Interviewer: The target is a DUF721 domain-containing protein from an Ignavibacteria bacterium: MSTDIKSLSQILNDVLNKYELNEIVEKNLLIEKFKEVVGEQIAKQVEFKNFEKGILTIEVESSSWKNEIFLLREQIIEKINNAFGKQIVKELKIL

The starting design is an 82-residue minibinder: SKAAEEYFKELVEEADRLDEKSKKTGSLEYKRQAFLLGMAAVMEYKDVSGKSPDEVKEKAFKYAEDDVIKSAIKEAVKILNN

Predicted starting complex, target first:
Amino acid sequence: MSTDIKSLSQILNDVLNKYELNEIVEKNLLIEKFKEVVGEQIAKQVEFKNFEKGILTIEVESSSWKNEIFLLREQIIEKINNAFGKQIVKELKIL
Amino acid sequence: SKAAEEYFKELVEEADRLDEKSKKTGSLEYKRQAFLLGMAAVMEYKDVSGKSPDEVKEKAFKYAEDDVIKSAIKEAVKILNN
């Protein structure tokens, strides 16, 4: 047994209470799901700029990848929201 | 201490394993737990060790193999540096 007396769940609870991490964790899970939905090749082309009030803002340098993501945006939103079981993303804003 | 550092390593490795479970099962909840544990490991070790957040980050990066967990480490260090 480690000399650190805290269990895994004690550590998780203490950190959650101390640092209010839920929004940060949720945002990062959303970003990871986005990458999963669009695939690795497309994900490499995307910079995540912001997520506030249901609006996910991304920047895409390649005009051809930008156009492809735009055409698929509703499907991307639907897949993310289905994975979360709620309407976490309302709009995908592409810069 | 040496024991605190070994436990820190174990927590980071457990976070890696949880994200592997997330990938195998498709479970968002395992990914949530993995990300949170990666952050928590950094924050706990910083508290116990008294090291700077950047020192803790460098040590955590030696233990973490998974890109999601490396991201969790970076987020925790941002909070601690603020």

Where do they meet?

Designer: The binder's second and fourth helices lie against a largely hydrophobic helical surface, including target L12, V15, Y19, L21, V25 and L29, with charged K18, E32 and K33 nearby. All structures and outcomes here are computed predictions, untested by experiment. Each step changes the baseline, the best binder so far.

Interviewer: Binder Y7 touches target I11 and hydrogen-bonds to the K6 backbone, while binder M43 contacts target Y19 and L21. Do Y to L at position 7 and M to I at position 43 weaken the hold?

Designer: No, the predicted hold is about the same, so the baseline stays. Binder L7 has no steady contact and I43 keeps only target Y19, suggesting the lost contacts are dispensable.

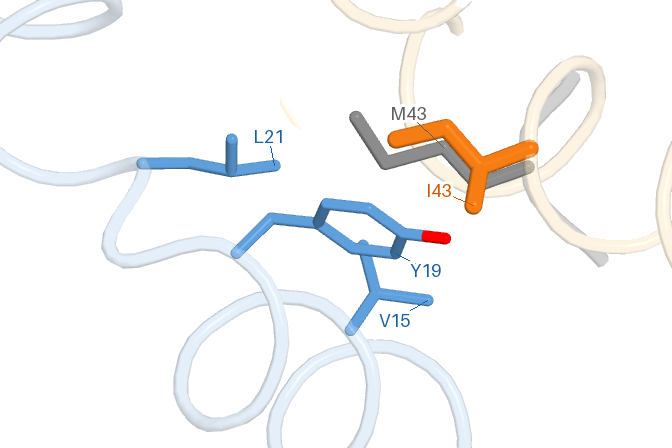
M to I at position 43 beside target V15, Y19 and L21, with the old side chain gray, the new orange and target residues blue. Dashes in these pictures mark polar contacts in a single prediction; the discussion ignores those that don't recur across predictions.

Interviewer: Binder V68 rests against target E32. Do V to K at position 68 and M to F at position 43 make binding less effective?

Designer: Yes, predicted binding is poorer. Binder K68 meets target E32 without a salt bridge, and F43 trades target L21 for V15. Either swap could be responsible.

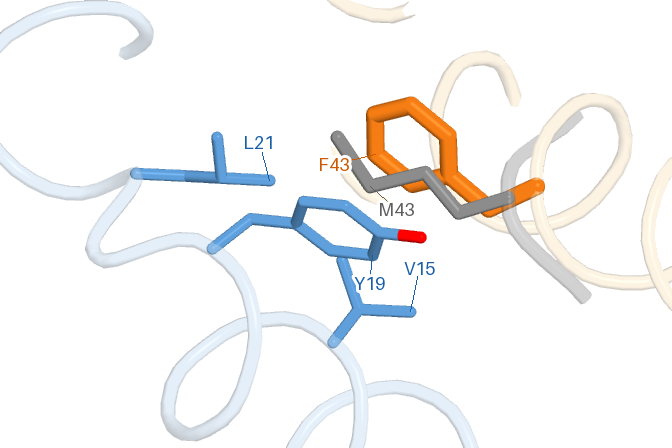
M to F at position 43 beside target V15, Y19 and L21.

Interviewer: Binder E44 forms a salt bridge with target K6. How do E to D at position 44 and M to K at position 43 affect recognition?

Designer: Predicted recognition suffers. Binder K43 sits near target K18, probably repelling it, and binder D44 and D47 lack the earlier salt bridges to target K6 and K18.

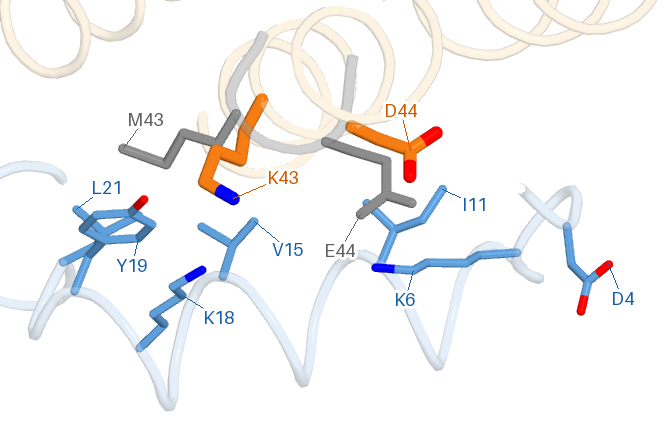
M to K at position 43 and E to D at position 44 near target K6, I11, K18 and Y19.

Interviewer: Binder L28 touches target L29 and F84, and binder K31 touches target L29 and E32. Do L to I at position 28 and K to L at position 31 loosen the grip?

Designer: No, the modelled grip is firmer, and this becomes the baseline. Both new residues keep target L29 and reach K33. Together they may cover this patch better, with one less positive charge near that lysine.

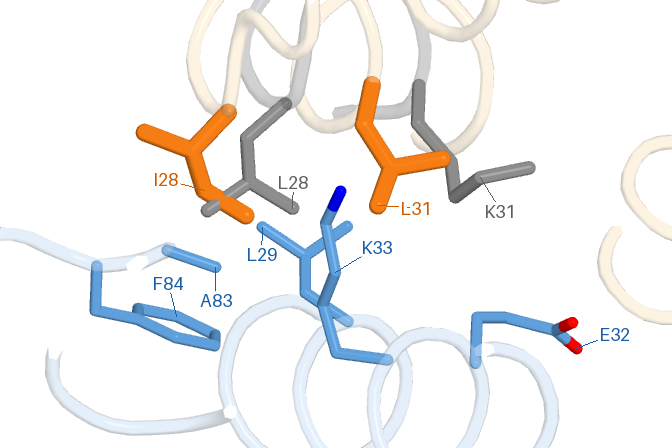
L to I at position 28 and K to L at position 31 near target L29, E32, K33 and F84.

Interviewer: Binder M43 now contacts target V15, Y19 and L21. Is M to I at position 43, alone, less effective?

Designer: It is predicted to be about equally effective and isn't kept. Isoleucine loses target L21 but retains V15 and Y19, which apparently suffices.

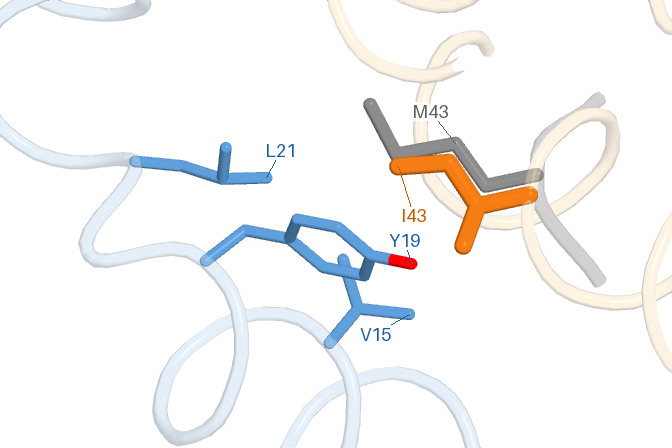
M to I at position 43 beside target V15, Y19 and L21.

Interviewer: Binder L36 sits against target L12 and L16, and binder D47 pairs with target K18. What do L to I at position 36 and D to E at position 47 do for recognition?

Designer: Computed recognition is essentially unchanged, as is the baseline. Both swaps preserve their chemistry and partners, with binder I36 adding target V25.

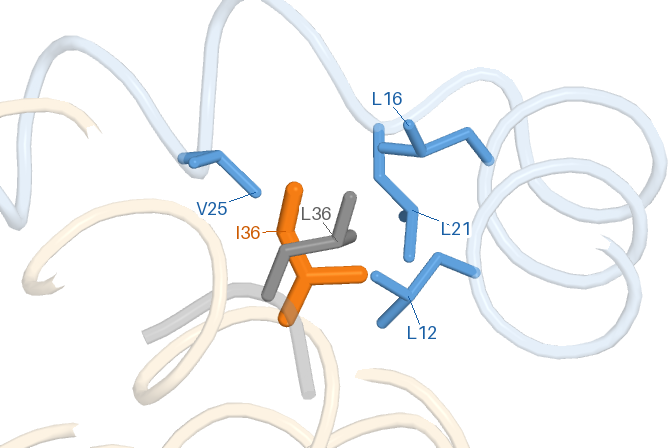
L to I at position 36 among target L12, L16, L21 and V25.

Interviewer: Binder I79 contacts target Y19 and I24. Do I to V at position 79 and L to W at position 36 reduce the hold?

Designer: No, the expected hold is similar, and neither is kept. Binder W36 leaves target L12 for N22 and V25, keeping L16, while binder V79 only grazes its partners. Gains and losses may cancel.

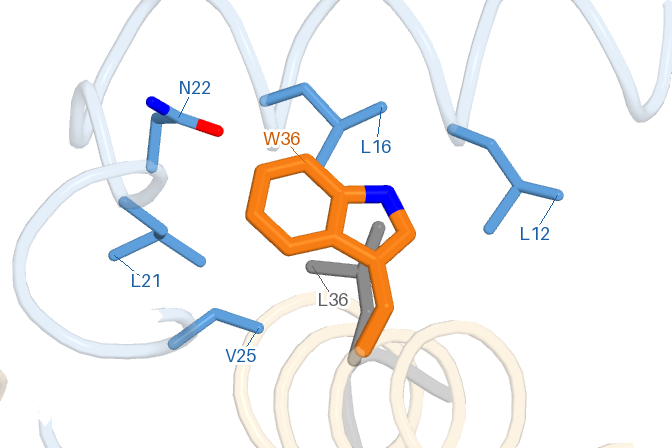
L to W at position 36 near target L12, L16, N22 and V25.

Interviewer: Binder A40 touches target V15. Does A to M at position 40 make the binder less effective?

Designer: No, it is predicted to do about as well, so alanine stays. Methionine finds no further partner, and binder Y7 loses its contacts, again looking dispensable.

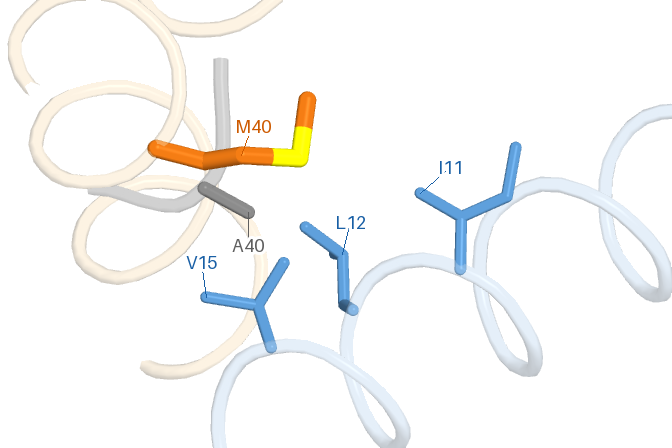
A to M at position 40 beside target I11, L12 and V15.

Interviewer: Binder L37 contacts target L8, and binder V68 target E32. How does recognition respond to L to A at position 37 and V to F at position 68?

Designer: Predicted recognition improves, and both join the baseline. Binder A37 just brushes target L12, F68 lies against target E32, and binder E44 loses its salt bridge. The ring may cover more surface, but neither swap can be credited alone.

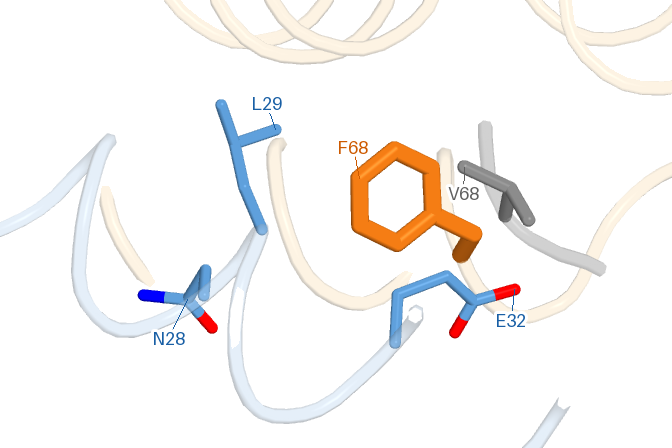
V to F at position 68 near target N28, L29 and E32.

Interviewer: Binder L31 contacts target L29, E32 and K33, and binder F35 target V25 and N28. Do L to K at position 31 and F to L at position 35 weaken the hold?

Designer: Yes, the modelled hold weakens. Binder K31 keeps only target L29, L35 trades target N28 for L29, and binder I28 loses target L29 and K33. The hydrophobic cluster seems to loosen.

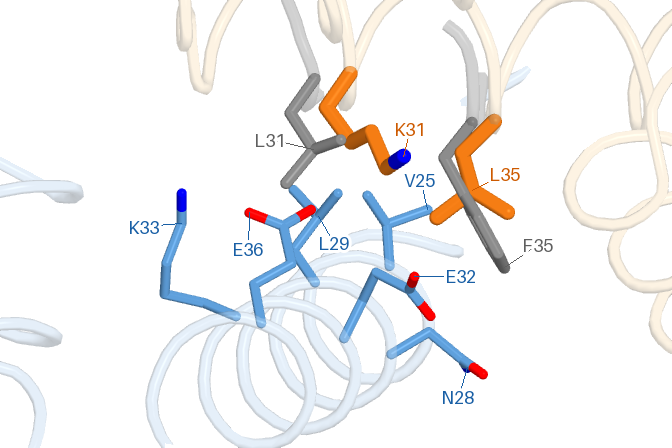
L to K at position 31 and F to L at position 35 near target V25, L29, E32 and K33.

Interviewer: Binder A3 has no steady contact, and I79 touches target Y19 and I24. Are A to L at position 3 and I to F at position 79 less effective?

Designer: No, predicted binding is comparable, so the baseline stands. Binder L3 still finds no partner, and F79 adds target L21 while binder L80 loses target Y19, perhaps an even trade.

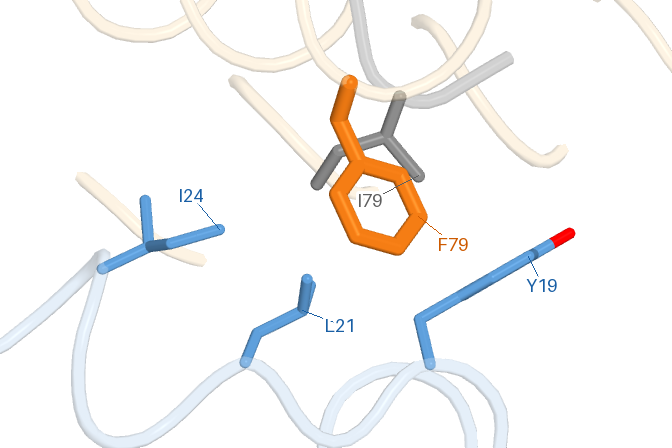
I to F at position 79 beside target Y19, L21 and I24.

Interviewer: Binder L36 now touches target L12, L16 and V25, and binder A40 target V15. What happens to recognition with L to V at position 36 and A to I at position 40?

Designer: It looks essentially the same in the prediction, and neither is kept. Binder V36 gives up target L16 while I40 gains target L12, so this patch seems to accept varied hydrophobic shapes.

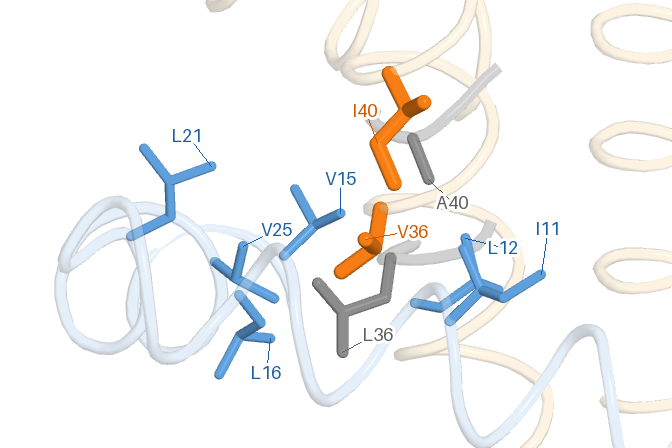
L to V at position 36 and A to I at position 40 near target L12, V15, L16 and V25.

Interviewer: Binder F35 covers target V25 and N28, and binder F68 target E32. Does F to H at positions 35 and 68 reduce the hold?

Designer: Yes, the predicted hold drops. Both histidines keep those partners, but binder I28 and L31 lose target K33. Smaller, more polar rings may suit this surface less well.

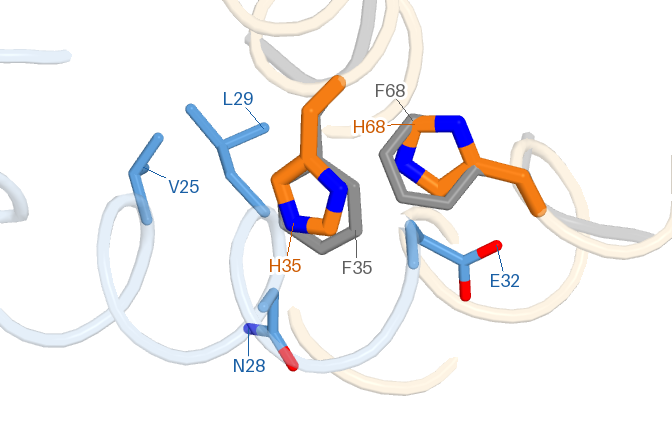
F to H at positions 35 and 68 near target V25, N28, L29 and E32.

Interviewer: Binder R32 leans on target L29. Does R to Y at position 32 make binding less effective?

Designer: Yes, computed binding is worse. Tyrosine keeps target L29, adds V25 and hydrogen-bonds to N22, so the contacts don't explain the decline.

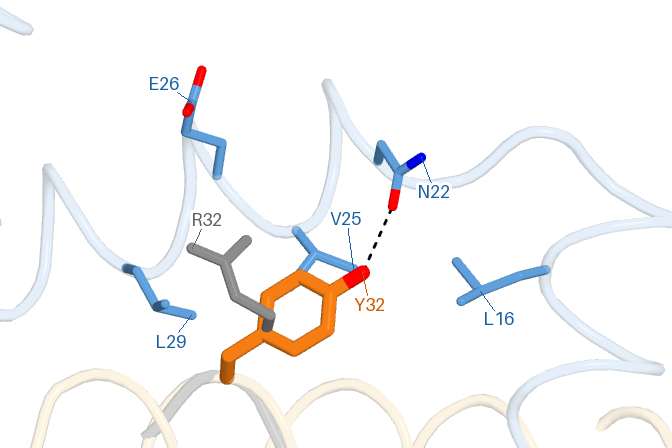
R to Y at position 32 near target N22, V25 and L29.

Interviewer: Binder M43 contacts target Y19 and L21, and binder F68 target E32. How do M to Q at position 43 and F to Y at position 68 affect recognition?

Designer: Predicted recognition suffers. Binder Q43 hydrogen-bonds to target Y19 but loses L21, and Y68 keeps target E32. Added polarity at either position could be the cost.

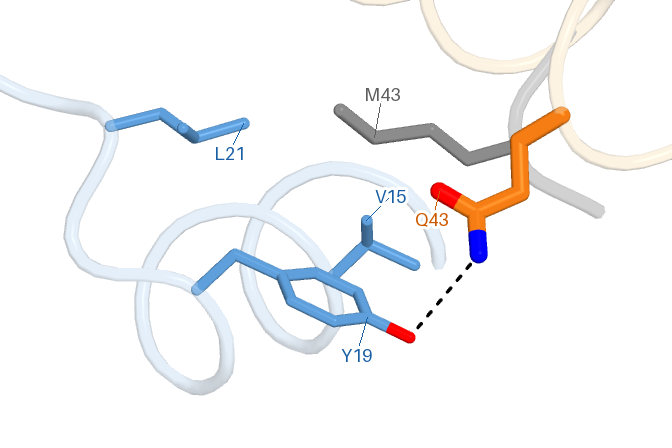
M to Q at position 43 beside target V15, Y19 and L21.

Interviewer: Binder E44 now only skims target I11 and V15. Does E to L at position 44 loosen the hold?

Designer: No, the predicted hold is firmer, making this the baseline. Leucine settles against target V15, and binder A37 against target L12. A hydrophobic residue probably suits this spot better than an unpaired charge.

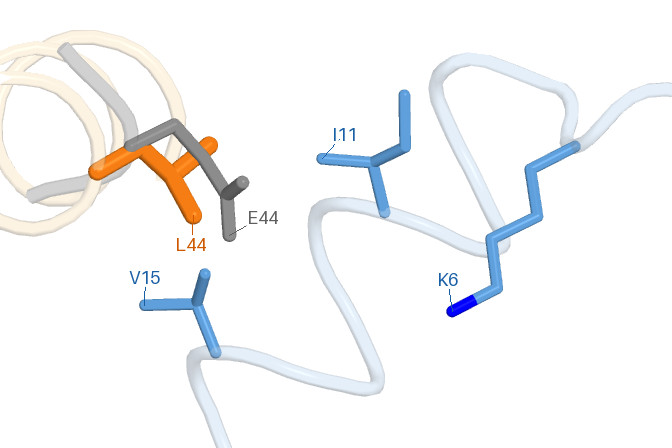
E to L at position 44 near target K6, I11 and V15.

Interviewer: Binder R32 touches target L29, while S71 has no steady partner. Are R to A at position 32 and S to N at position 71 less effective?

Designer: No, expected binding is about equal, and the baseline stays. Binder A32 still reaches target L29 and N71 finds nothing, so arginine's charge seems unnecessary.

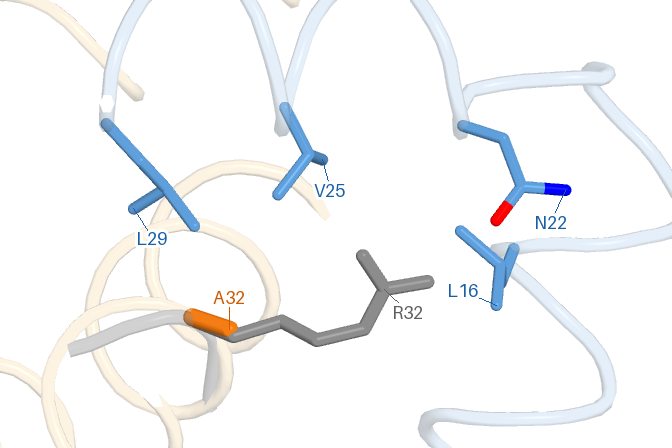
R to A at position 32 near target V25 and L29.

Interviewer: Binder G26, in a loop, grazes target K33, and binder F68 contacts target E32. What do G to E at position 26 and F to H at position 68 do to recognition?

Designer: Predicted recognition suffers badly. The new glutamate has no steady contact, and H68 keeps target E32. Binder R32 gains a salt bridge with target E26, but binder L31 and F35 lose target E32 and V25 respectively. The loop may need glycine's flexibility, though histidine could share the blame.

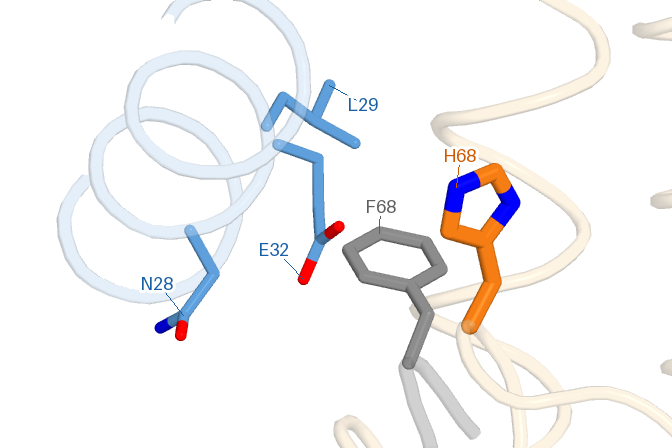
F to H at position 68 near target N28, L29 and E32.

Interviewer: Which design is best overall?

Designer: The one carrying I28, L31, A37, L44 and F68, predicted to bind far better than the start, with a confidently modelled interface: SKAAEEYFKELVEEADRLDEKSKKTGSIEYLRQAFLAGMAAVMLYKDVSGKSPDEVKEKAFKYAEDDFIKSAIKEAVKILNN

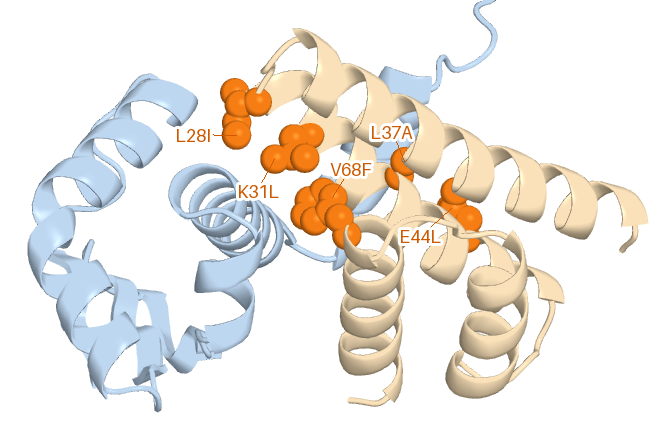
The final complex, with target pale blue, binder pale orange and changed side chains as orange spheres.

Interviewer: What does this target want from a binder?

Designer: The predictions favor continuous hydrophobic cover. Binder I28 and L31 meet target L29 and K33, F35 covers target V25 and N28, and F68 rests on target E32. Binder position 43 suits methionine or isoleucine against target Y19, and position 44 suits leucine against target V15. Positions 36, 40 and 79 accept various hydrophobic sizes, and alanine suffices at 37.

They disfavor tyrosine at binder position 32. With less certainty, because these swaps come in pairs, they also disfavor polar or charged replacements at 31, 35, 43 and 68, phenylalanine at 43, leucine at 35 and glutamate in place of G26.